Scientist: This site on a DUF2693 domain-containing protein from Bacteroides mixes aromatic rings with charged side chains, so a binder must cover greasy surface without stranding charges away from water. How does a nanobody manage that?

The target sequence is: MKRKIDKSKLESCKLVWKKRIAAEKGISEKCAEKTVQSCIELIERMLYGNAMIAFHKQDGTFCMEQGTLVGYEKDFHREFKITSRQMSVVYWSMEQHAWRRFMIGNLLEWKAIV

The starting nanobody is: QVQLQESGGGLVQPGGSLRLSCAASGRTFSSGSMSWFRQAPGKEREFVAVARNFGNIKFYADSVQGRFTVSRDDAKNTVYLQMNSLKPEDTAVYYCAIATGGTGDDLSRYWGQGTQVTVSA

The predicted pose of the binder on its target:
């Protein structure tokens, strides 16, 4: 199965996300770009496997848990897509046994789980 | 827009059985998972069971494994919890929950009002 983010939509989404995050966080676009690129790579990983995801919740508390997008299309009966307007990314939490989400701008780091 | 109605709770003796139902109504929806939680007096709400469309995966809390069975009837938008070999510690308000979504950040979670299960001699 070849589940990839549409490349034409990808570049427009990355640009919008970068500008929004830089403005909202008061950081340079270069710093925001690193966060956006990390988030895209995380999404691509989660479409095919598991990742350990570290982020701050909206209340500022730290969260780190294992997540995936595997099963998204079957669970929701819909194709996974990204949009320029989205502010968060959904994932299935292996620890919480539920779909959850993190804010793109609050992503800290992640690591693939094999 | 989505409303959840639990039913099937009640008073039962230890060792007895109950079958809980949760029917979803409202707009057309696609559920990502259908799950059961419970909350005993003075305790936090805890996970009980989940049924996923993906792989027909079902997962249970350790405390209920082997005694409870979750199932779903997608034609009726209904999730069930068959509760066997009930114990006093199963006494709680049982809530159903569903998650729905559409795009990469579109996640809505809906909760029912709950149904009381009391296991008492």
């Amino acid at each position: 199965m070849k589940r990839k983010i549409d490349k034409s939509k990808l570049e427009s989404c990355k640009l919008v996300w970068k500008k929004r995050i830089a403005a909202e966080k008061g950081i340079s676009e270069k710093c925001a770009e690193k966060t956006v690129q990390s988030c895209i790579e995380l999404i691509e990983r989660m479409l095919y496997g598991n990742a350990m995801i570290a982020f701050h919740k909206q209340d500022g508390t730290f969260c780190m848990e294992q997540g995936t997008l595997v099963g998204y299309e079957k669970d929701f009966h819909r194709e996974f897509k990204i949009t320029s307007r989205q502010m968060s990314v959904v994932y299935w939490s292996m620890e919480q046994h539920a779909w959850r989400r993190f804010m793109i701008g609050n992503l800290l780091e992640w690591k693939a789980i094999v | 827009q989505v409303q959840l109605q639990e039913s099937g709770g009640g008073l039962v003796q230890p060792g007895g059985s109950l079958r809980l139902s949760c029917a979803a109504s409202g707009r057309t929806f696609s559920s990502g998972s259908m799950s059961w939680f419970r909350q005993a007096p003075g305790k936090e709400r805890e996970f009980v069971a989940v049924a996923r469309n993906f792989g027909n995966i079902k997962f249970y809390a350790d405390s209920v494994q082997g005694r409870f069975t979750v199932s779903r009837d997608d034609a009726k938008n209904t999730v069930y919890l068959q509760m066997n070999s009930l114990k006093p510690e199963d006494t709680a308000v049982y809530y159903c929950a569903i998650a729905t979504g559409g795009t990469g950040d579109d996640l809505s979670r809906y909760w029912g009002q709950g149904t009381q299960v009391t296991v008492s001699a």

Colleague: All the structures and binding effects here are computed, not measured. Numbering runs sequentially along each chain, with no antibody scheme.

Scientist: In the binder's CDR2, Arg52 forms a salt bridge with the target's Asp75 and rests against its Trp92. Would R52I strengthen the predicted grip?

Colleague: No, it weakens it greatly, and no reliable pose emerges. Isoleucine probably lacks the reach and charge to serve both partners.

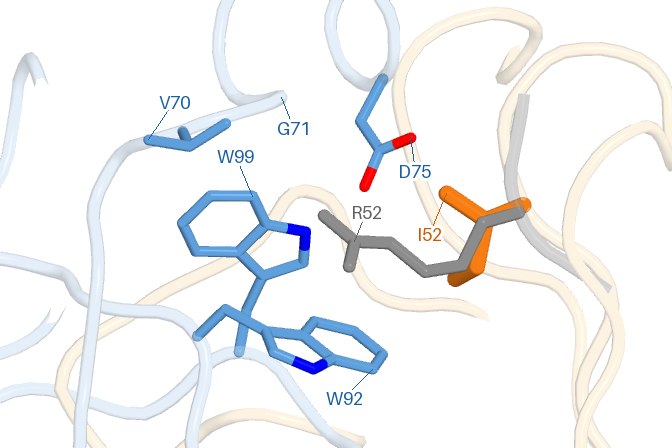
R52I laid onto the earlier pose near the target's Asp75 and Trp92, with the old side chain gray, the new one orange and target residues blue. The close-ups each come from a single predicted structure, whose polar contacts are dashed; a bond that most other predictions lack is treated as absent in the text.

Scientist: Ser30 in CDR1 touches the target's His77 and hydrogen-bonds to its Phe76 backbone. Gly104 in CDR3 makes backbone bonds with the target's Lys81 and Val90. Does S30E+G104V do anything to binding?

Colleague: Not really, it's predicted to be neutral. Glu30 keeps the His77 contact, but those hydrogen bonds go, suggesting they are dispensable.

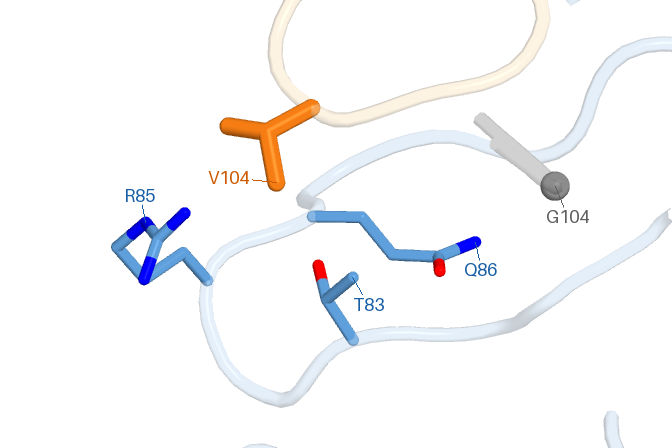
G104V near the target's Thr83, Arg85 and Gln86, with the old binder laid onto the new pose.

Scientist: If that same backbone-bonded glycine changes alone, as G104D, which way does binding move?

Colleague: Probably nowhere, by the prediction. Asp104 loses the bonds and only grazes the target's Thr83 and Gln86. This stretch of loop seems adaptable.

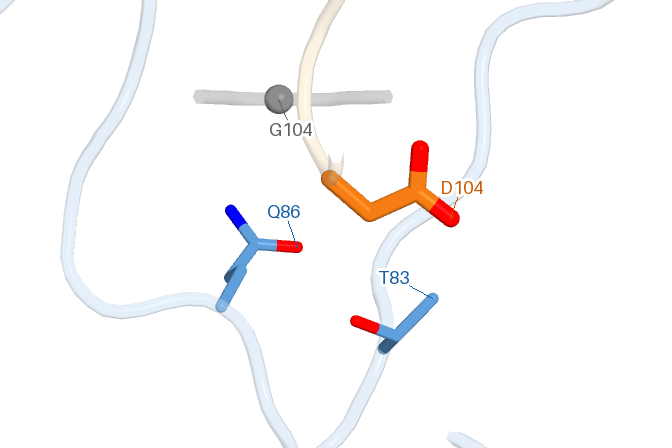
G104D near the target's Thr83 and Gln86, with the old binder laid onto the new pose.

Scientist: In CDR1, Gly32 skims the target's Asp75, Phe76 and Trp99, while Ser33 lies against its Trp92. Does G32N+S33D raise, lower or preserve binding?

Colleague: It lowers predicted binding sharply, leaving no trustworthy pose. Crowding at 32 or a new acid near the target's Asp75 and aromatic rings could be responsible.

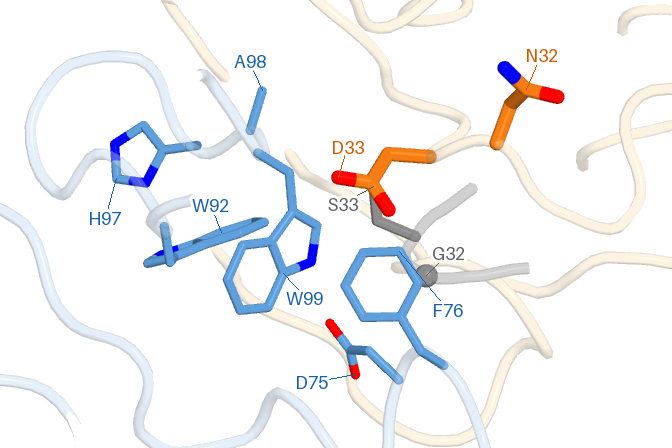
G32N+S33D near the target's Asp75, Phe76, Trp92 and Trp99.

Scientist: Would S33P, replacing that serine against the target's Trp92, strengthen the grip?

Colleague: Yes, the predicted gain is large, and this design becomes the current lead. Pro33 nestles against the target's Asp75, Phe76, Trp92 and Trp99. Its compact, nonpolar ring likely suits that aromatic cluster and may stiffen the loop.

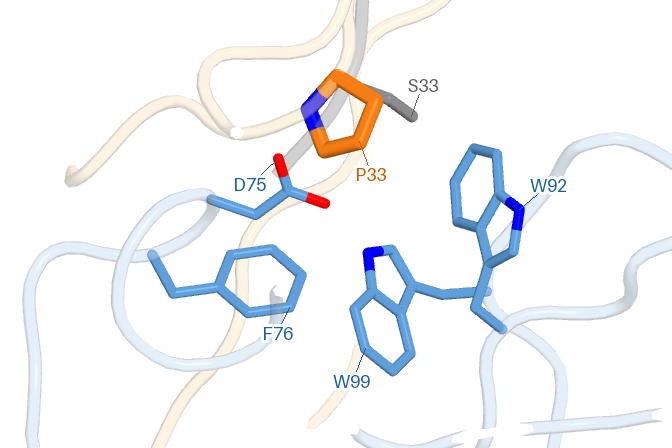
S33P with the target's Asp75, Phe76, Trp92 and Trp99.

Scientist: With Pro33 in place, the binder's Arg52 still pairs with the target's Asp75 and touches its Trp92. Does R52L do anything?

Colleague: Yes, it severely weakens predicted binding, with no dependable pose. As with isoleucine, a greasy side chain apparently cannot replace the salt bridge.

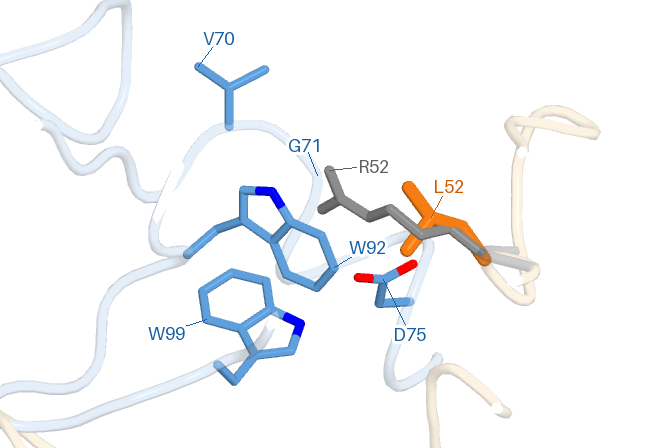
R52L laid onto the earlier pose near the target's Asp75 and Trp92.

Scientist: Val50 in CDR2 brushes the target's Trp92 and His97, and Thr100 in CDR3 brushes its Phe76. Where would V50S+T100S take binding?

Colleague: Far downward, the prediction says. Ser50 no longer reaches Trp92, and the binder's Arg52 and Phe54 lose some contacts. The original branched side chains may brace the loops, though I can't separate their roles.

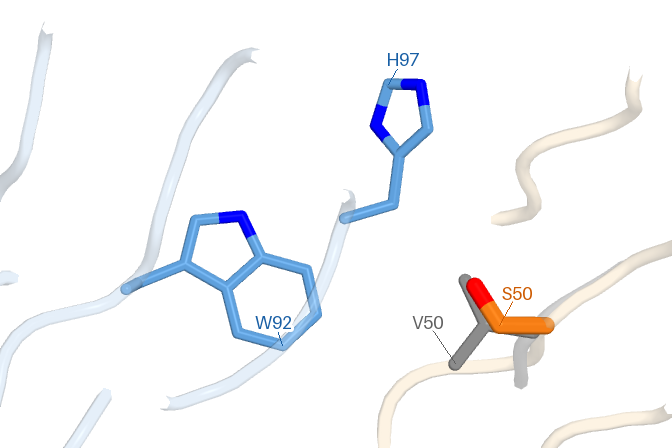
V50S beside the target's Trp92 and His97.

Scientist: Arg109 in CDR3 now only grazes the target's Ala98. Does R109Y raise, lower or preserve binding?

Colleague: It raises predicted binding, so Tyr109 joins Pro33 in the current lead. It hydrogen-bonds to the target's Trp99 backbone, as arginine did at the start. Removing positive charge near the target's Arg100 may also help.

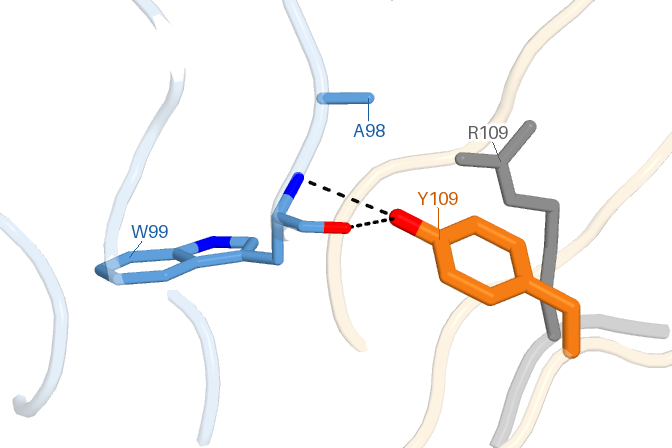
R109Y beside the target's Ala98 and Trp99.

Scientist: Phe54 in CDR2 covers the target's Val70, Gly71 and Lys74, and Tyr109 has that backbone bond. Would F54A+Y109V strengthen the grip?

Colleague: No, the modelled grip weakens. Of those three, Ala54 covers only Gly71, and Val109 has no lasting contact. Either loss could explain it.

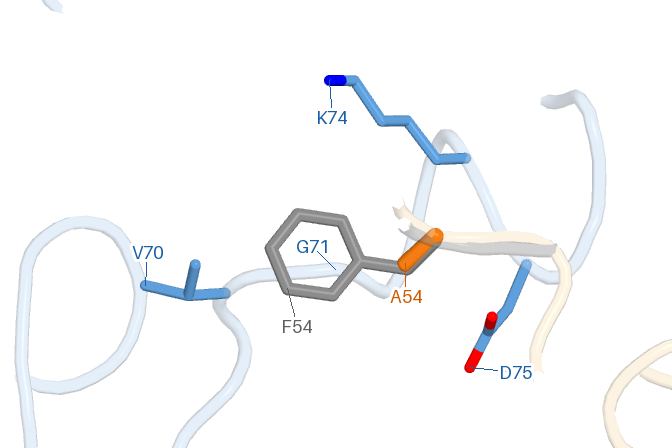
F54A near the target's Val70, Gly71 and Lys74.

Scientist: Phe59 in CDR2 lies against the target's Trp92 and His97, and Thr103 in CDR3 skims its Arg78 and Thr83. Does F59L+T103D do anything?

Colleague: Yes, it strengthens predicted binding, and both enter the current lead. Leu59 retains the His97 contact, Asp103 forms a salt bridge with Arg78, and the binder's Ala99 settles against the target's Phe76. An acid plausibly suits this basic patch, but neither substitution can take sole credit.

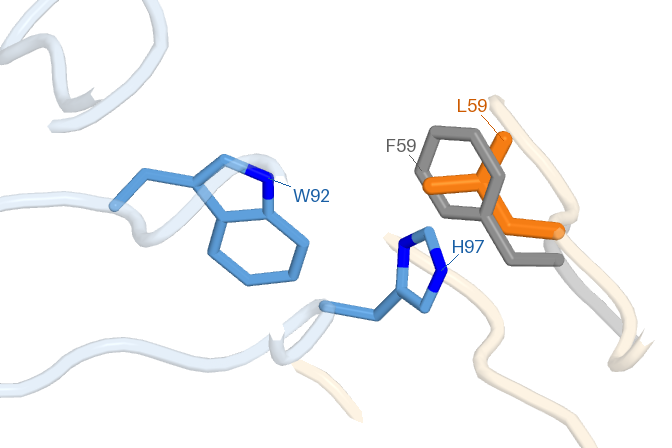
F59L beside the target's Trp92 and His97.

Scientist: Asp105 in CDR3 touches the target's Gln86 and hydrogen-bonds with its Met87, Ser88 and Arg101. Which way would D105N move binding?

Colleague: It is expected to stay flat. Asn105 merely brushes Gln86 and Ser88. Perhaps water replaces those bonds cheaply, but the contacts don't explain the tolerance.

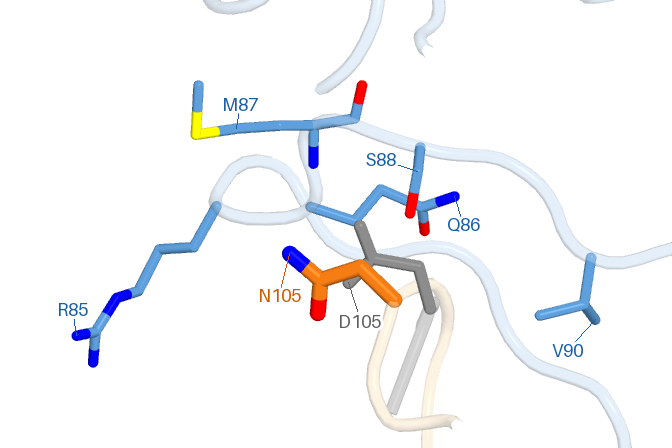
D105N near the target's Gln86, Met87 and Ser88.

Scientist: Asn53 in CDR2 rests on the target's Asp75 and hydrogen-bonds with it. Does N53R raise, lower or preserve binding?

Colleague: It preserves predicted binding. Arg53 keeps the bonds to Asp75 and also engages the target's Lys74. Each hydrogen bond involves backbone, which may be why either side chain serves.

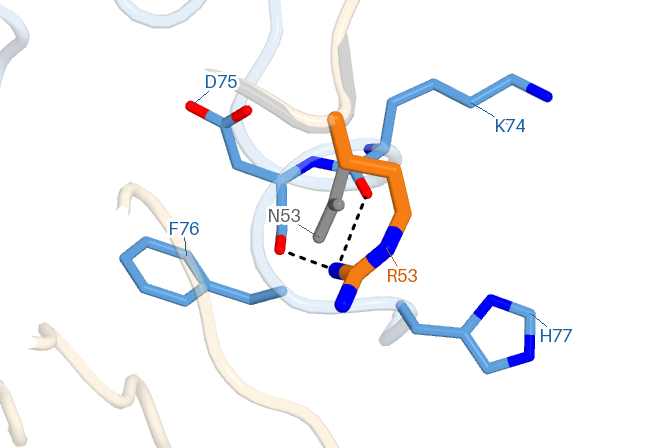
N53R beside the target's Lys74 and Asp75.

Scientist: In CDR3, the backbones of Gly102 and Gly104 bond to the target's Tyr72 and Lys81, respectively. Would G102D+G104D strengthen the grip?

Colleague: No, predicted binding stays roughly where it is. Neither new acid finds a steady partner, and the binder's Asp103 loses its salt bridge. New backbone bonds from neighboring residues to the target's Arg78 and Tyr72 may compensate.

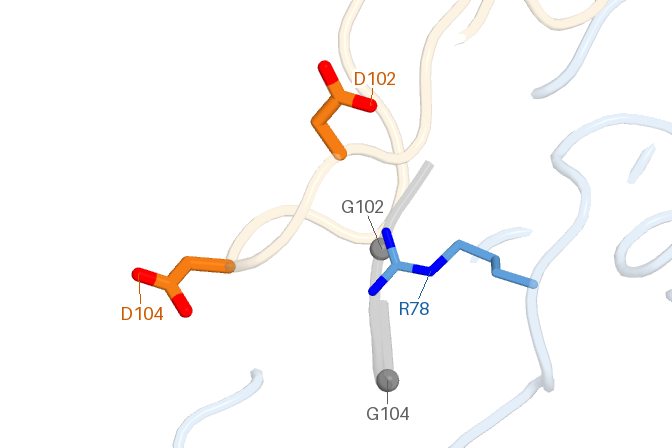
G102D+G104D near the target's Arg78, with the old binder laid onto the new pose.

Scientist: In CDR1, Ser31 grazes the target's Asp75 and His77, and Gly32 its Asp75 and Phe76. Does S31R+G32K do anything?

Colleague: Yes, it weakens predicted binding greatly. Arg31 engages His77, but Lys32 sits near the target's like-charged Arg78, and the binder's Pro33 loses all its aromatic partners. Repulsion and crowding are both plausible causes.

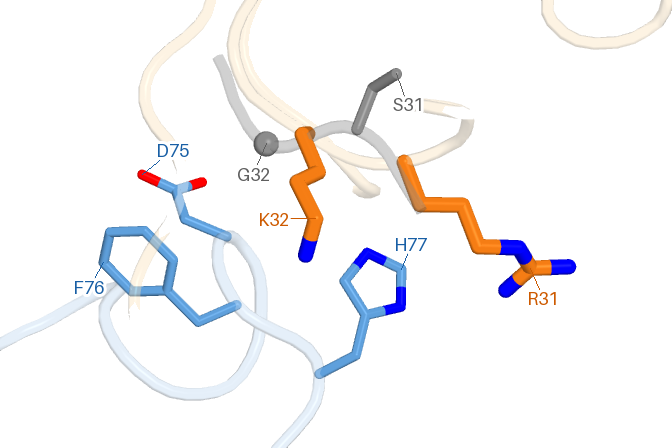
S31R+G32K near the target's Asp75, Phe76 and His77, with the old binder laid onto the new pose.

Scientist: The binder's Asp103 pairs with the target's Arg78. With D103E, where would binding go?

Colleague: Nowhere much, in the prediction. Glu103 only skims the target's Arg78, Thr83 and Arg85. That salt bridge seems optional, though nearby negative charge may still help.

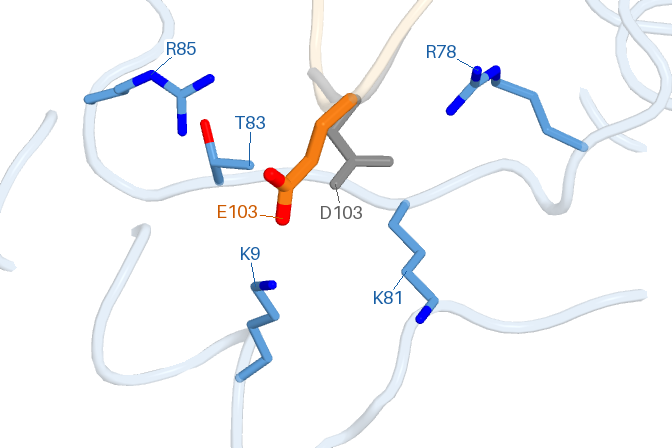
D103E among the target's Arg78, Thr83 and Arg85.

Scientist: The binder's Gly32 lightly touches the target's Asp75 and Phe76, while Asp106 in CDR3 has no stable partner. Does G32A+D106E raise, lower or preserve binding?

Colleague: It lowers predicted binding. Ala32 gains a backbone bond to Asp75 and Glu106 brushes the target's Val90 and Arg101, but the binder's Pro33 loses the target's Phe76 and Trp99. Even a methyl at 32 may unseat the proline, though Glu106 could contribute.

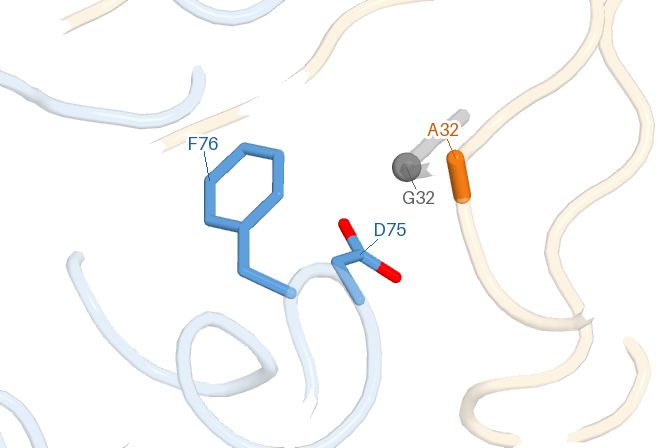
G32A beside the target's Asp75 and Phe76.

Scientist: The binder's Phe54 covers the target's Val70, Gly71 and Lys74, and its Gly104 bonds to the target's Lys81 backbone. Would F54L+G104A strengthen the grip?

Colleague: No, the computed grip weakens. Leu54 misses Val70, and Ala104 loses the backbone bond. Since 104 tolerates other substitutions, losing the ring is the likelier cause.

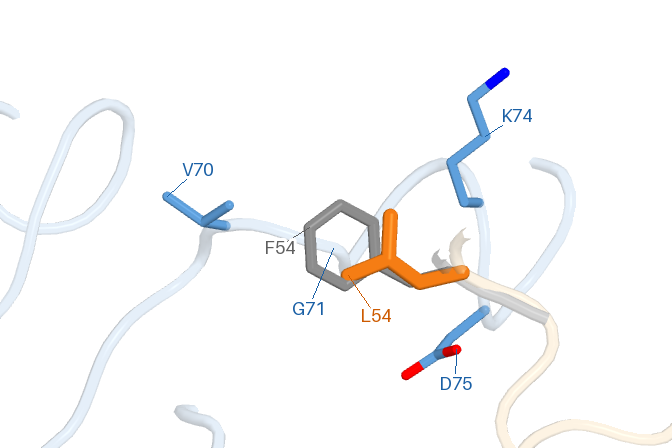
F54L near the target's Val70, Gly71 and Lys74.

Scientist: In CDR3, Gly101 skims the target's Tyr72, Phe76 and Arg78, and Gly102 has its backbone bond to Tyr72. Does G101L+G102D do anything?

Colleague: Not really, it's modelled as neutral. Leu101 lies against all three, and both new residues bond to Arg78 through their backbones. But the binder's Pro33 loses the target's Trp92, and Asp105 takes over the salt bridge from Asp103. Gains and losses seem to cancel.

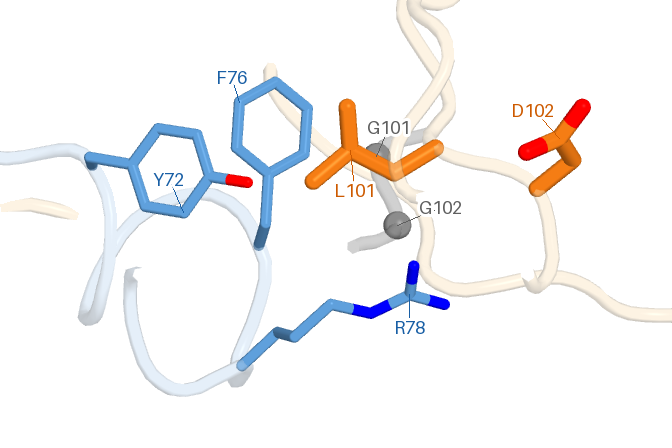
G101L+G102D with the target's Tyr72, Phe76 and Arg78.

Scientist: Which design is best overall?

Colleague: The one carrying S33P+F59L+T103D+R109Y, which has a confidently modelled interface and is predicted to bind far better than the start.

Its sequence is: QVQLQESGGGLVQPGGSLRLSCAASGRTFSSGPMSWFRQAPGKEREFVAVARNFGNIKLYADSVQGRFTVSRDDAKNTVYLQMNSLKPEDTAVYYCAIATGGDGDDLSYYWGQGTQVTVSA

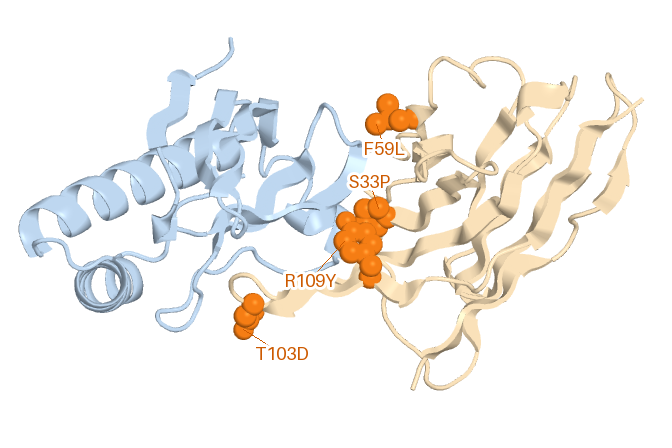
The final complex, with the target pale blue, the binder pale orange and side chains that differ from the start as orange spheres.

Scientist: So what does this target want from a binder?

Colleague: The predictions favor a compact, nonpolar proline at binder position 33 against the target's Phe76, Trp92 and Trp99, and arginine at 52 to pair with its Asp75. They favor tyrosine at 109 by the target's Trp99 backbone, and leucine at 59 together with an acid at 103. With less certainty, they favor keeping Phe54 over the target's Val70, Gly71 and Lys74, along with Gly32, Val50 and Thr100. The binder's Leu107 also lies against the target's Val90, Trp99 and Arg100, but no design probes it.

Binder positions 53 and 101 to 105 look forgiving, and extra contacts there need not pay off. The predictions argue against an aliphatic replacement at 52 and, from paired substitutions only, against an acid at 33, smaller side chains at 50, 54 or 100, and added bulk at 32 that could pull Pro33 off the aromatic cluster.